# Mutating a nanobody against an HSDR_N domain

The target was the N terminus of a type I restriction enzyme R protein (HSDR_N) from Cytophagia. The site combined a helical patch with neighboring loops, strands and the C-terminal tail.

Target: MAYSDFTMTELSKKFGLKEKKAHLFSLQAITPLPPSESLVRDLEEAALLPILSEKAKSENMIAPILREVWRKSDRQFHFYSGYSFNISEEDKLVGVCDYLFSTEQSIEIRSIVFCVVEAKNRAIEEGIPQAFAEMYAAQIFNLRNDKPTPIIYGCVTNGYDWLFLKLDHQDAYIDLQRYYSGTNELPILLSILKQIADFYMKKD

Starting nanobody: QLQLVESGGGLVQAGGSLRLSCTASGSDDYMGWFRQGPGKEREFVAYILGPFGNTYYADSVKGRFTISRDNAKNTLYLQMNSLKSEDTAVYYCAAEIKGRKRGAVWGKGTRVTVSS

Here is the predicted structure of the unmutated complex.
Amino acid sequence: MAYSDFTMTELSKKFGLKEKKAHLFSLQAITPLPPSESLVRDLEEAALLPILSEKAKSENMIAPILREVWRKSDRQFHFYSGYSFNISEEDKLVGVCDYLFSTEQSIEIRSIVFCVVEAKNRAIEEGIPQAFAEMYAAQIFNLRNDKPTPIIYGCVTNGYDWLFLKLDHQDAYIDLQRYYSGTNELPILLSILKQIADFYMKKD
Amino acid sequence: QLQLVESGGGLVQAGGSLRLSCTASGSDDYMGWFRQGPGKEREFVAYILGPFGNTYYADSVKGRFTISRDNAKNTLYLQMNSLKSEDTAVYYCAAEIKGRKRGAVWGKGTRVTVSS
């Protein structure tokens, strides 16, 4: 919908976002994080299922990994899926977001710190503008809820490839390193996702 | 180090206008206003996000308040029109610092009192 209609050019001209590339995570800080037996089982069973739709991919390949992150954060790094996130019609910051993460345990969402965008039928790179639009909208949302949050993280994934993003003010960083959910690579991916959770869960 | 100094607060009758100023010791493109009314928690009023002056307002002030910035003077303004008694608060200038995960740098505040 409207988030998916943005280009990086529009984000730059409309909101002043500045595209940058950087290493977002230190290799020295990456300690592999073993998946739980539950996650391993879920992913093995998913490999035996006919995953023929975007919804099935989300349910069987993406959501189990995000739930593992929630679990490994002592169930404090909550996420909401398929959430209508309508922040500004004037700026076209409206639509349904695939996954939004919050550090607060509330039935009413009051802050968003991490946005996960499904690439669906697009190349991973084509999801980058949508992710930054959602991350920019999260900055506004958090301000309106009295929770100024200058740094918002993001990610674009097709269930196997995971590309991380960071918005710091208008500096829109795209990670130079991709991560993957394959058996040998999953512990690194989980470590990256856990680092994002820990970044927000630590006291200021 | 960014420091923020507010001015322009005072006593005004309901329906009146007041203009607040915030002088910054440095440059930041993400600045705005929060307020804290008697017995209440601090709440968002208005903010400028980015170098092009994109503005966002709390619903309670939209259409009555206008935020603006003079980059040459490093000064942030809040024009407050059609003031109501519920606008009575200490108004704080705030700025978000690059690299900070949460929060803002705050000024000491300026008091606005709206009388009937």

Numbering is sequential along each chain rather than following an antibody scheme, and every mutation was on the binder. Nothing was measured; all structures and outcomes were computed predictions. Each variant was built on and compared with the best design so far, called the baseline.

## 1. D28E + Y56M + I97W

Binder Y56, beside CDR2, hydrogen-bonded to target D91 and Y136 and rested against I140. Binder D28 and I97 only grazed the target. The combination was predicted to make binding far worse, so it was dropped. No reliable pose emerged. Losing the tyrosine's hydrogen bonds may have mattered, but the three effects could not be separated.

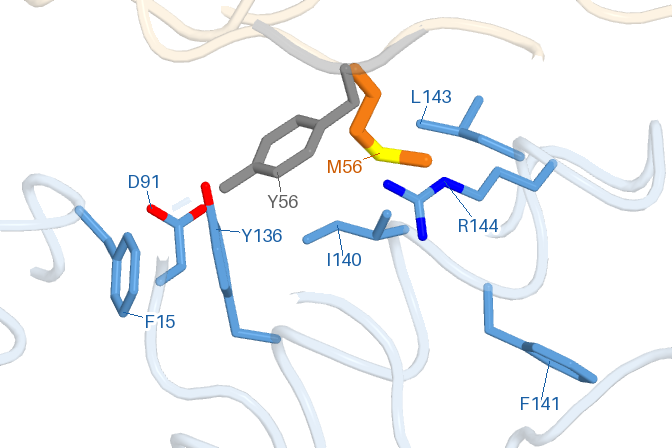
Y56M overlaid on the earlier pose near target D91, Y136 and I140, with the old side chain gray, the new one orange and target residues blue. Each close-up shows one of several predicted models, with close polar atoms joined by dashes; only those that persist from model to model count as bonds in the text.

## 2. I97V + R100Q + K101R

In CDR3, I97 and R100 brushed target P150, while binder K101 bonded to the backbone of target F199 and K202 and formed a salt bridge with D204. The variant was modelled as superior and became the baseline. R101 kept the salt bridge and leaned on target F199 and K202, while binder V97 and Q100 stayed peripheral. Arginine's broad charged group may suit this tail, though no single mutation could be credited.

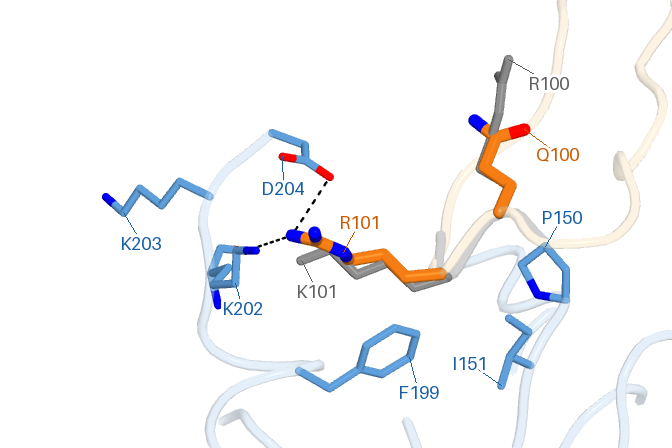
K101R and R100Q near target P150, F199, K202 and D204.

## 3. D28Y + R101Y + G103R

Binder D28 skimmed target H169, R101 paired with target D204, and G103 shared a backbone hydrogen bond with target P148. In the model, these mutations seemed to strongly disfavor complex formation. The binder could not be placed confidently, leaving a lost salt bridge or crowding at the glycine as guesses.

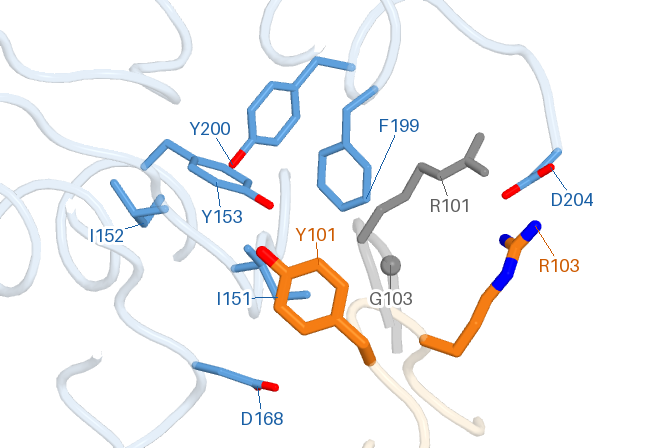
R101Y and G103R overlaid on the earlier pose near target I151, F199 and D204.

## 4. Y30L

Y30 in CDR1 lay against target H169 and hydrogen-bonded to the backbone of H169 and Q170. With Y30L, predicted binding came out much weaker than for the baseline. Leucine found no lasting contact, probably because it lacks tyrosine's reach and hydroxyl. A new salt bridge from binder R42 to target D146 did not compensate.

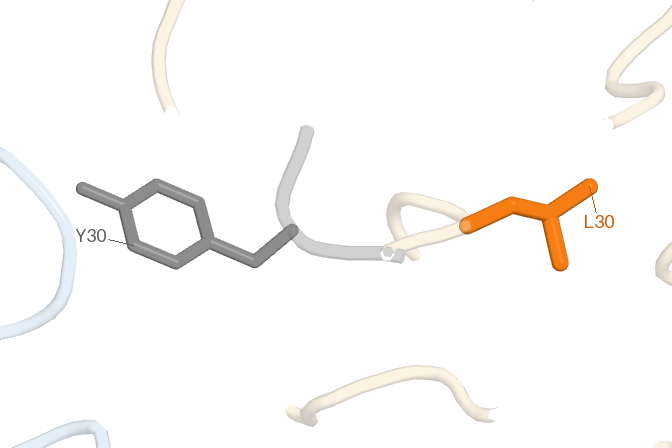
Y30L, with the old binder laid onto the new pose.

## 5. L49F + V97T + R102L

Binder L49 sat against target Y136 and I140, V97 was peripheral, and R102 contacted target T149 and the Y200 backbone. In this model, the trio appeared to leave the binder far worse at binding. F49 added contact with target Q139 and T97 gained a backbone bond to target H169, but L102 lost its hydrogen bond, and binder Y30 lost its bond to H169. Those losses may have outweighed the gains.

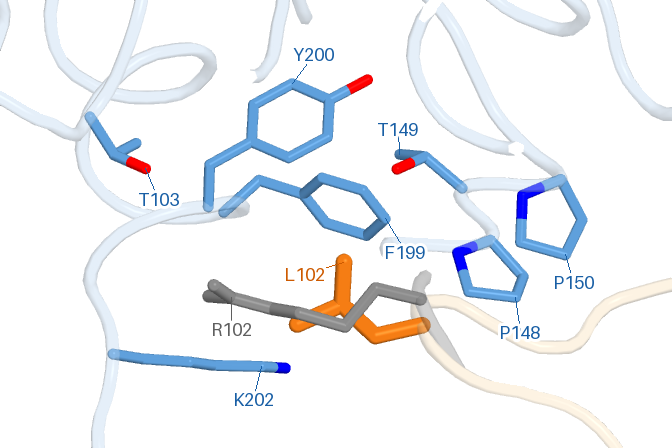
R102L near target T149, Y200 and K202.

## 6. E96P + Q100Y + G103F

Binder E96 lay across target P148 and P150, bonded to the T149 backbone and used its own backbone to bond to H169. Binder Q100 made only glancing contact, and G103 bonded to target P148. This set was predicted to be a major setback, with no dependable pose. Proline restricts the backbone and phenylalanine needs far more room than glycine, so either could have distorted CDR3.

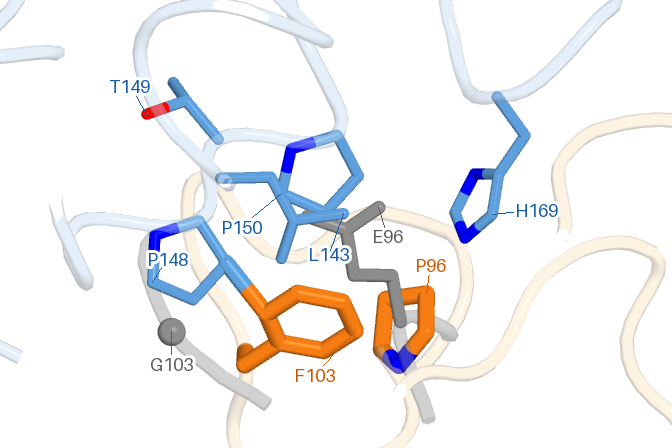
E96P and G103F near target P148, P150 and H169.

## 7. E96M

E96 held a negative charge against target prolines P148 and P150 while bonding to the T149 backbone. E96M was predicted to make the nanobody bind better and became the baseline. Methionine gave up that bond, kept the proline contacts and the backbone bond to target H169, and reached L143. Binder R42 also gained a salt bridge with target D146. A flexible nonpolar chain probably suited this greasy patch better than a carboxylate.

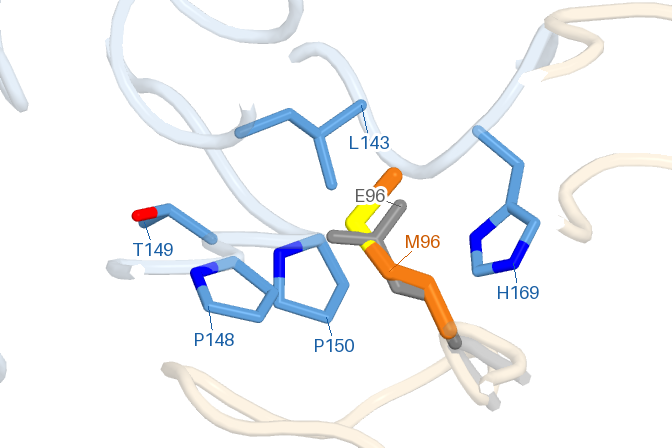
E96M among target L143, P148, T149, P150 and H169.

## 8. D29K + P51L + G103N

Binder D29 brushed target Q170, P51 in CDR2 rested on target G16, and G103 bonded to target P148. The variant was computed to be far inferior to the baseline and had no trustworthy pose. All three variants replacing G103 had now ended this way, suggesting a need for glycine, although each carried other mutations.

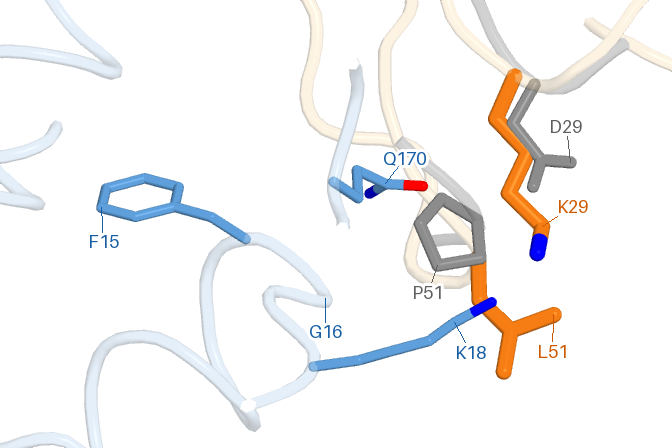
P51L and D29K near target G16 and Q170.

## 9. R102Y

Binder R102 touched target T149 and bonded to the backbone of Y200 and K202. R102Y seemed to leave predicted complex formation about unchanged and was not kept. Tyrosine lay against target T149 and Y200 and retained the Y200 bond, suggesting that the charge was dispensable.

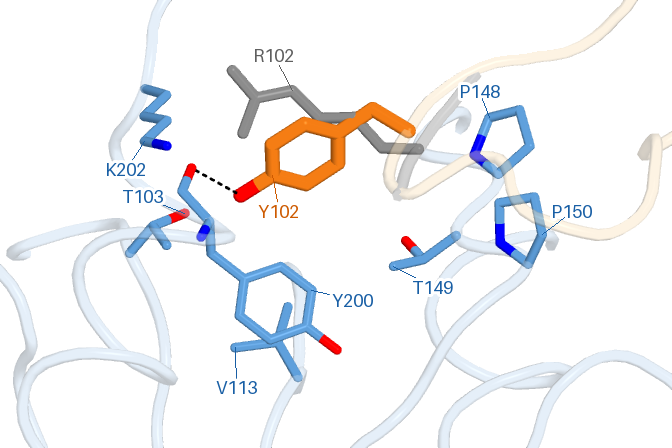
R102Y near target T149, Y200 and K202.

## 10. Q100L

Binder Q100 hardly reached target P150 and I151. With Q100L, computed binding came out about equal to the baseline, so glutamine stayed. Leucine settled against target P150, but binder L49 and R102 lost contact with target L143 and T149 respectively, perhaps cancelling the gain.

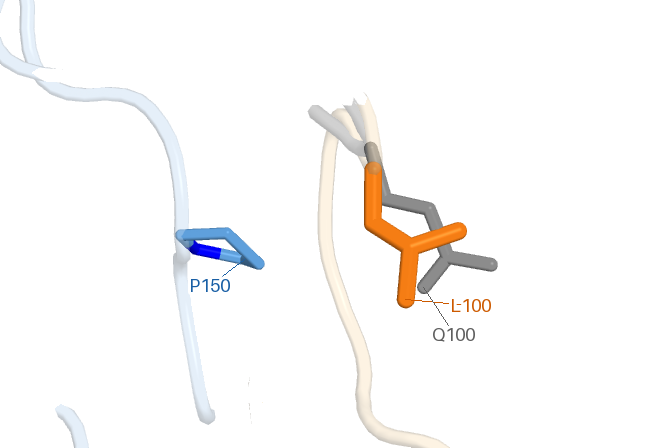
Q100L beside target P150.

## 11. V97W

Binder V97 made only faint contact with target P150 and H169. In this model, V97W appeared to leave the nanobody much worse at binding, with no credible pose. Valine's sparse contacts did not explain this; the bulky indole may have disturbed CDR3. Tryptophan here could also have contributed to variant 1's result.

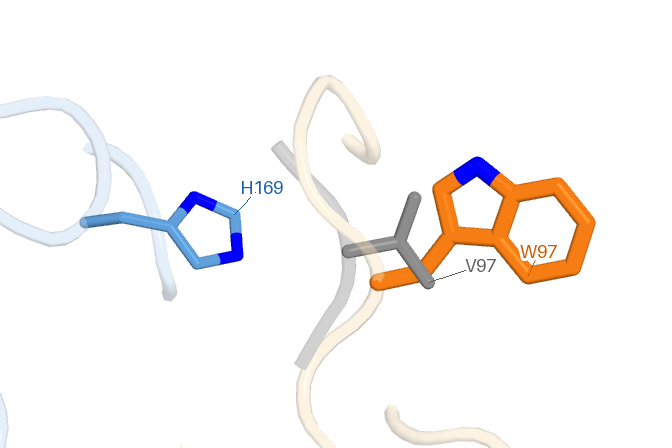
V97W near target H169.

## 12. D29S + G99A + R101T

Binder D29 skimmed target Q170, the G99 backbone bonded to target D168, and R101 engaged target F199, K202 and D204. The combination was likely a large setback for modelled binding. S29 stayed marginal, A99 had no stable contact, and T101 touched target I151 instead of the tail. Losing both the backbone bond and the salt bridge was a plausible cause.

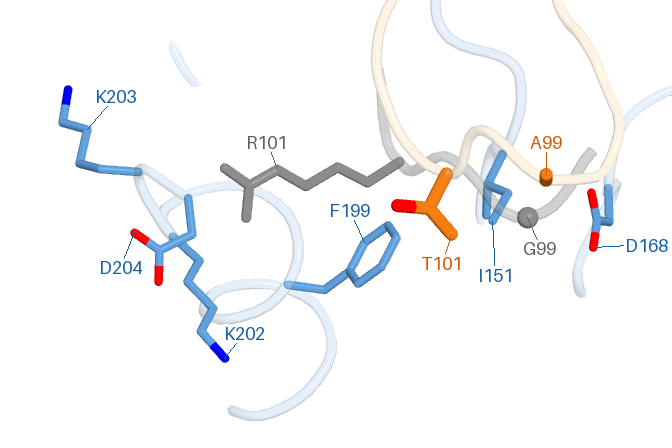
R101T and G99A near target I151, D168 and D204.

## 13. L49Y

Binder L49 nestled against target Y136 and L143. L49Y was predicted to make binding far worse. Tyrosine gained a bond to the target H169 backbone but lost L143, and binder F52 and K98 each shed a contact. Together with the variant containing L49F, this suggested that an aromatic ring fitted poorly here.

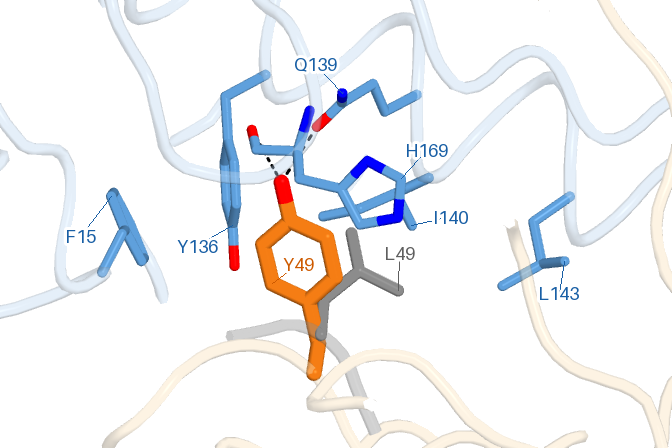
L49Y near target Y136, L143 and H169.

## 14. K98H

Binder K98 ran along target D168 and H169 and formed a salt bridge with D171. K98H presumably made the binder far inferior, according to the prediction. Histidine kept only the H169 contact. Being shorter and mostly neutral, it probably could not satisfy this acidic turn.

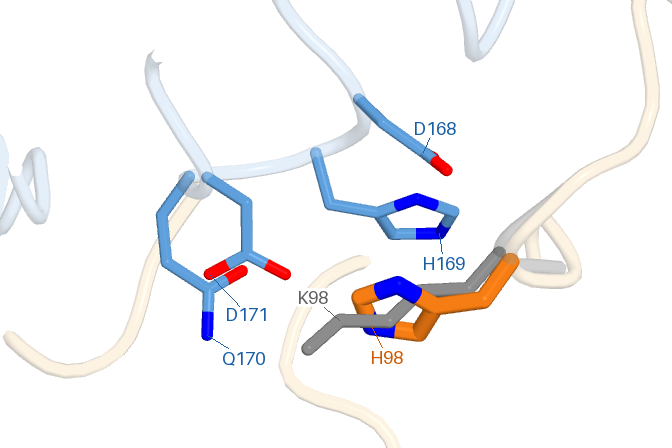
K98H near target D168, H169 and D171.

## 15. Y56L

Binder Y56 hydrogen-bonded to target D91 and Y136 and touched I140. Relative to the baseline, Y56L seemed to sharply disfavor modelled complex formation. Leucine retained I140 but neither bond, and binder R42 lost its salt bridge. As with Y56M in variant 1, removing the hydroxyl may have been costly.

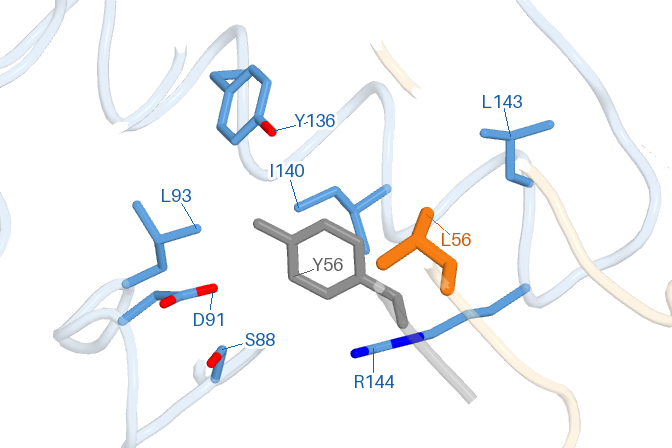
Y56L near target D91, Y136 and I140.

## 16. Y47M + V97S + K98Q

Framework Y47 rested on target L143, V97 was peripheral, and K98 paired with target D171. Predicted binding came out weaker than for the baseline. M47 contacted target I140, L143 and R144, but binder F44 and L49 lost their hold on L143. S97 stayed marginal, and Q98 lost the salt bridge, a likely contributor given K98H.

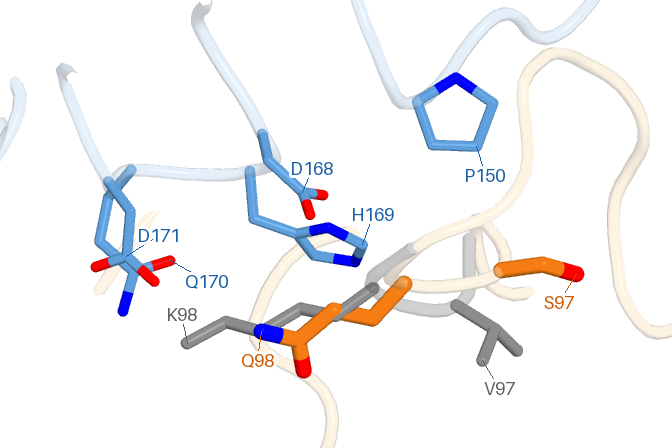
K98Q and V97S near target P150, H169 and D171.

## 17. R102T

Binder R102 contacted target T149 and the backbone of Y200 and K202. In this model, R102T appeared to leave binding no better or worse, and arginine was retained. Threonine only grazed the target, so the hydrogen bonds at this position probably added little, and their loss was a weak explanation for variant 5.

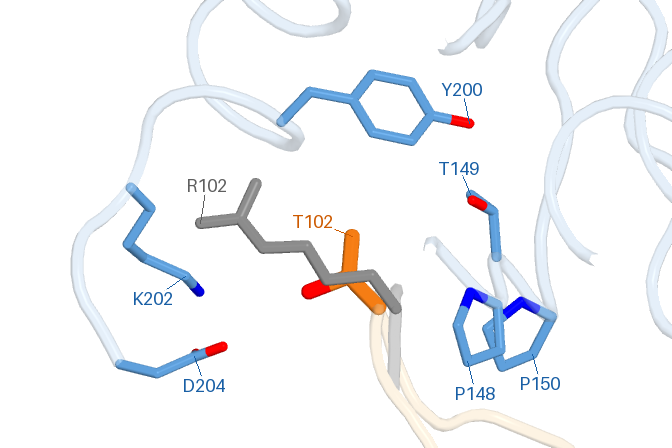
R102T near target T149, Y200 and K202.

## 18. Y47A

Binder Y47 leaned on target L143, as did binder F44, L49 and M96. Y47A was predicted to be an improvement and was kept. Alanine scarcely reached L143 and no new interaction appeared, so the contacts did not explain the gain. Removing the ring may have eased crowding.

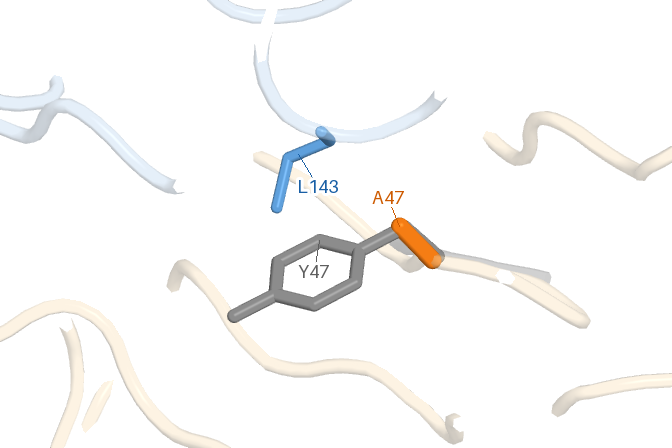
Y47A beside target L143.

## The best design and what the target wants

The best design carried Y47A + E96M + I97V + R100Q + K101R. It had a confidently modelled interface and was predicted to bind far better than the start.

Final nanobody: QLQLVESGGGLVQAGGSLRLSCTASGSDDYMGWFRQGPGKEREFVAAILGPFGNTYYADSVKGRFTISRDNAKNTLYLQMNSLKSEDTAVYYCAAMVKGQRRGAVWGKGTRVTVSS

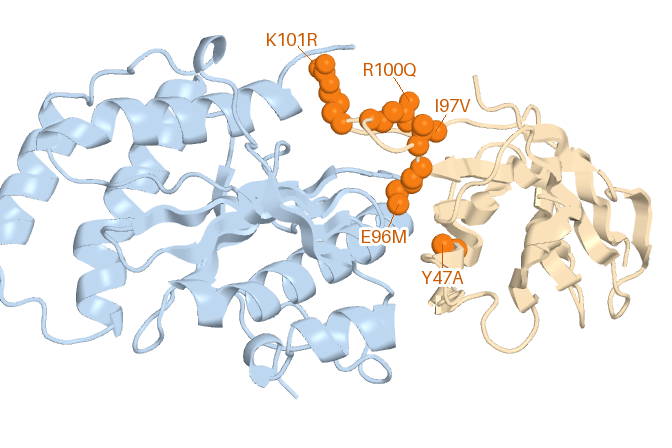
The final complex, with the target pale blue, the binder pale orange and side chains that differ from the start as orange spheres.

The predictions favored tyrosines at binder positions 30 and 56, the first bonding to the target H169 and Q170 backbone and the second to target D91 and Y136. They also favored lysine at 98 opposite target D171 and, on evidence from combined mutations only, a long positive side chain at 101 opposite target D204.

Around target L143 and the nearby prolines, the preference was for nonpolar side chains of modest bulk: methionine at binder 96, leucine at 49 and alanine at 47. Positions 100 and 102 tolerated the single substitutions tried.

The predictions argued against aromatics at 49, tryptophan at 97, and leucine in place of either anchoring tyrosine. Proline at 96 and replacements for G99 or G103 also looked risky, although none was tested alone.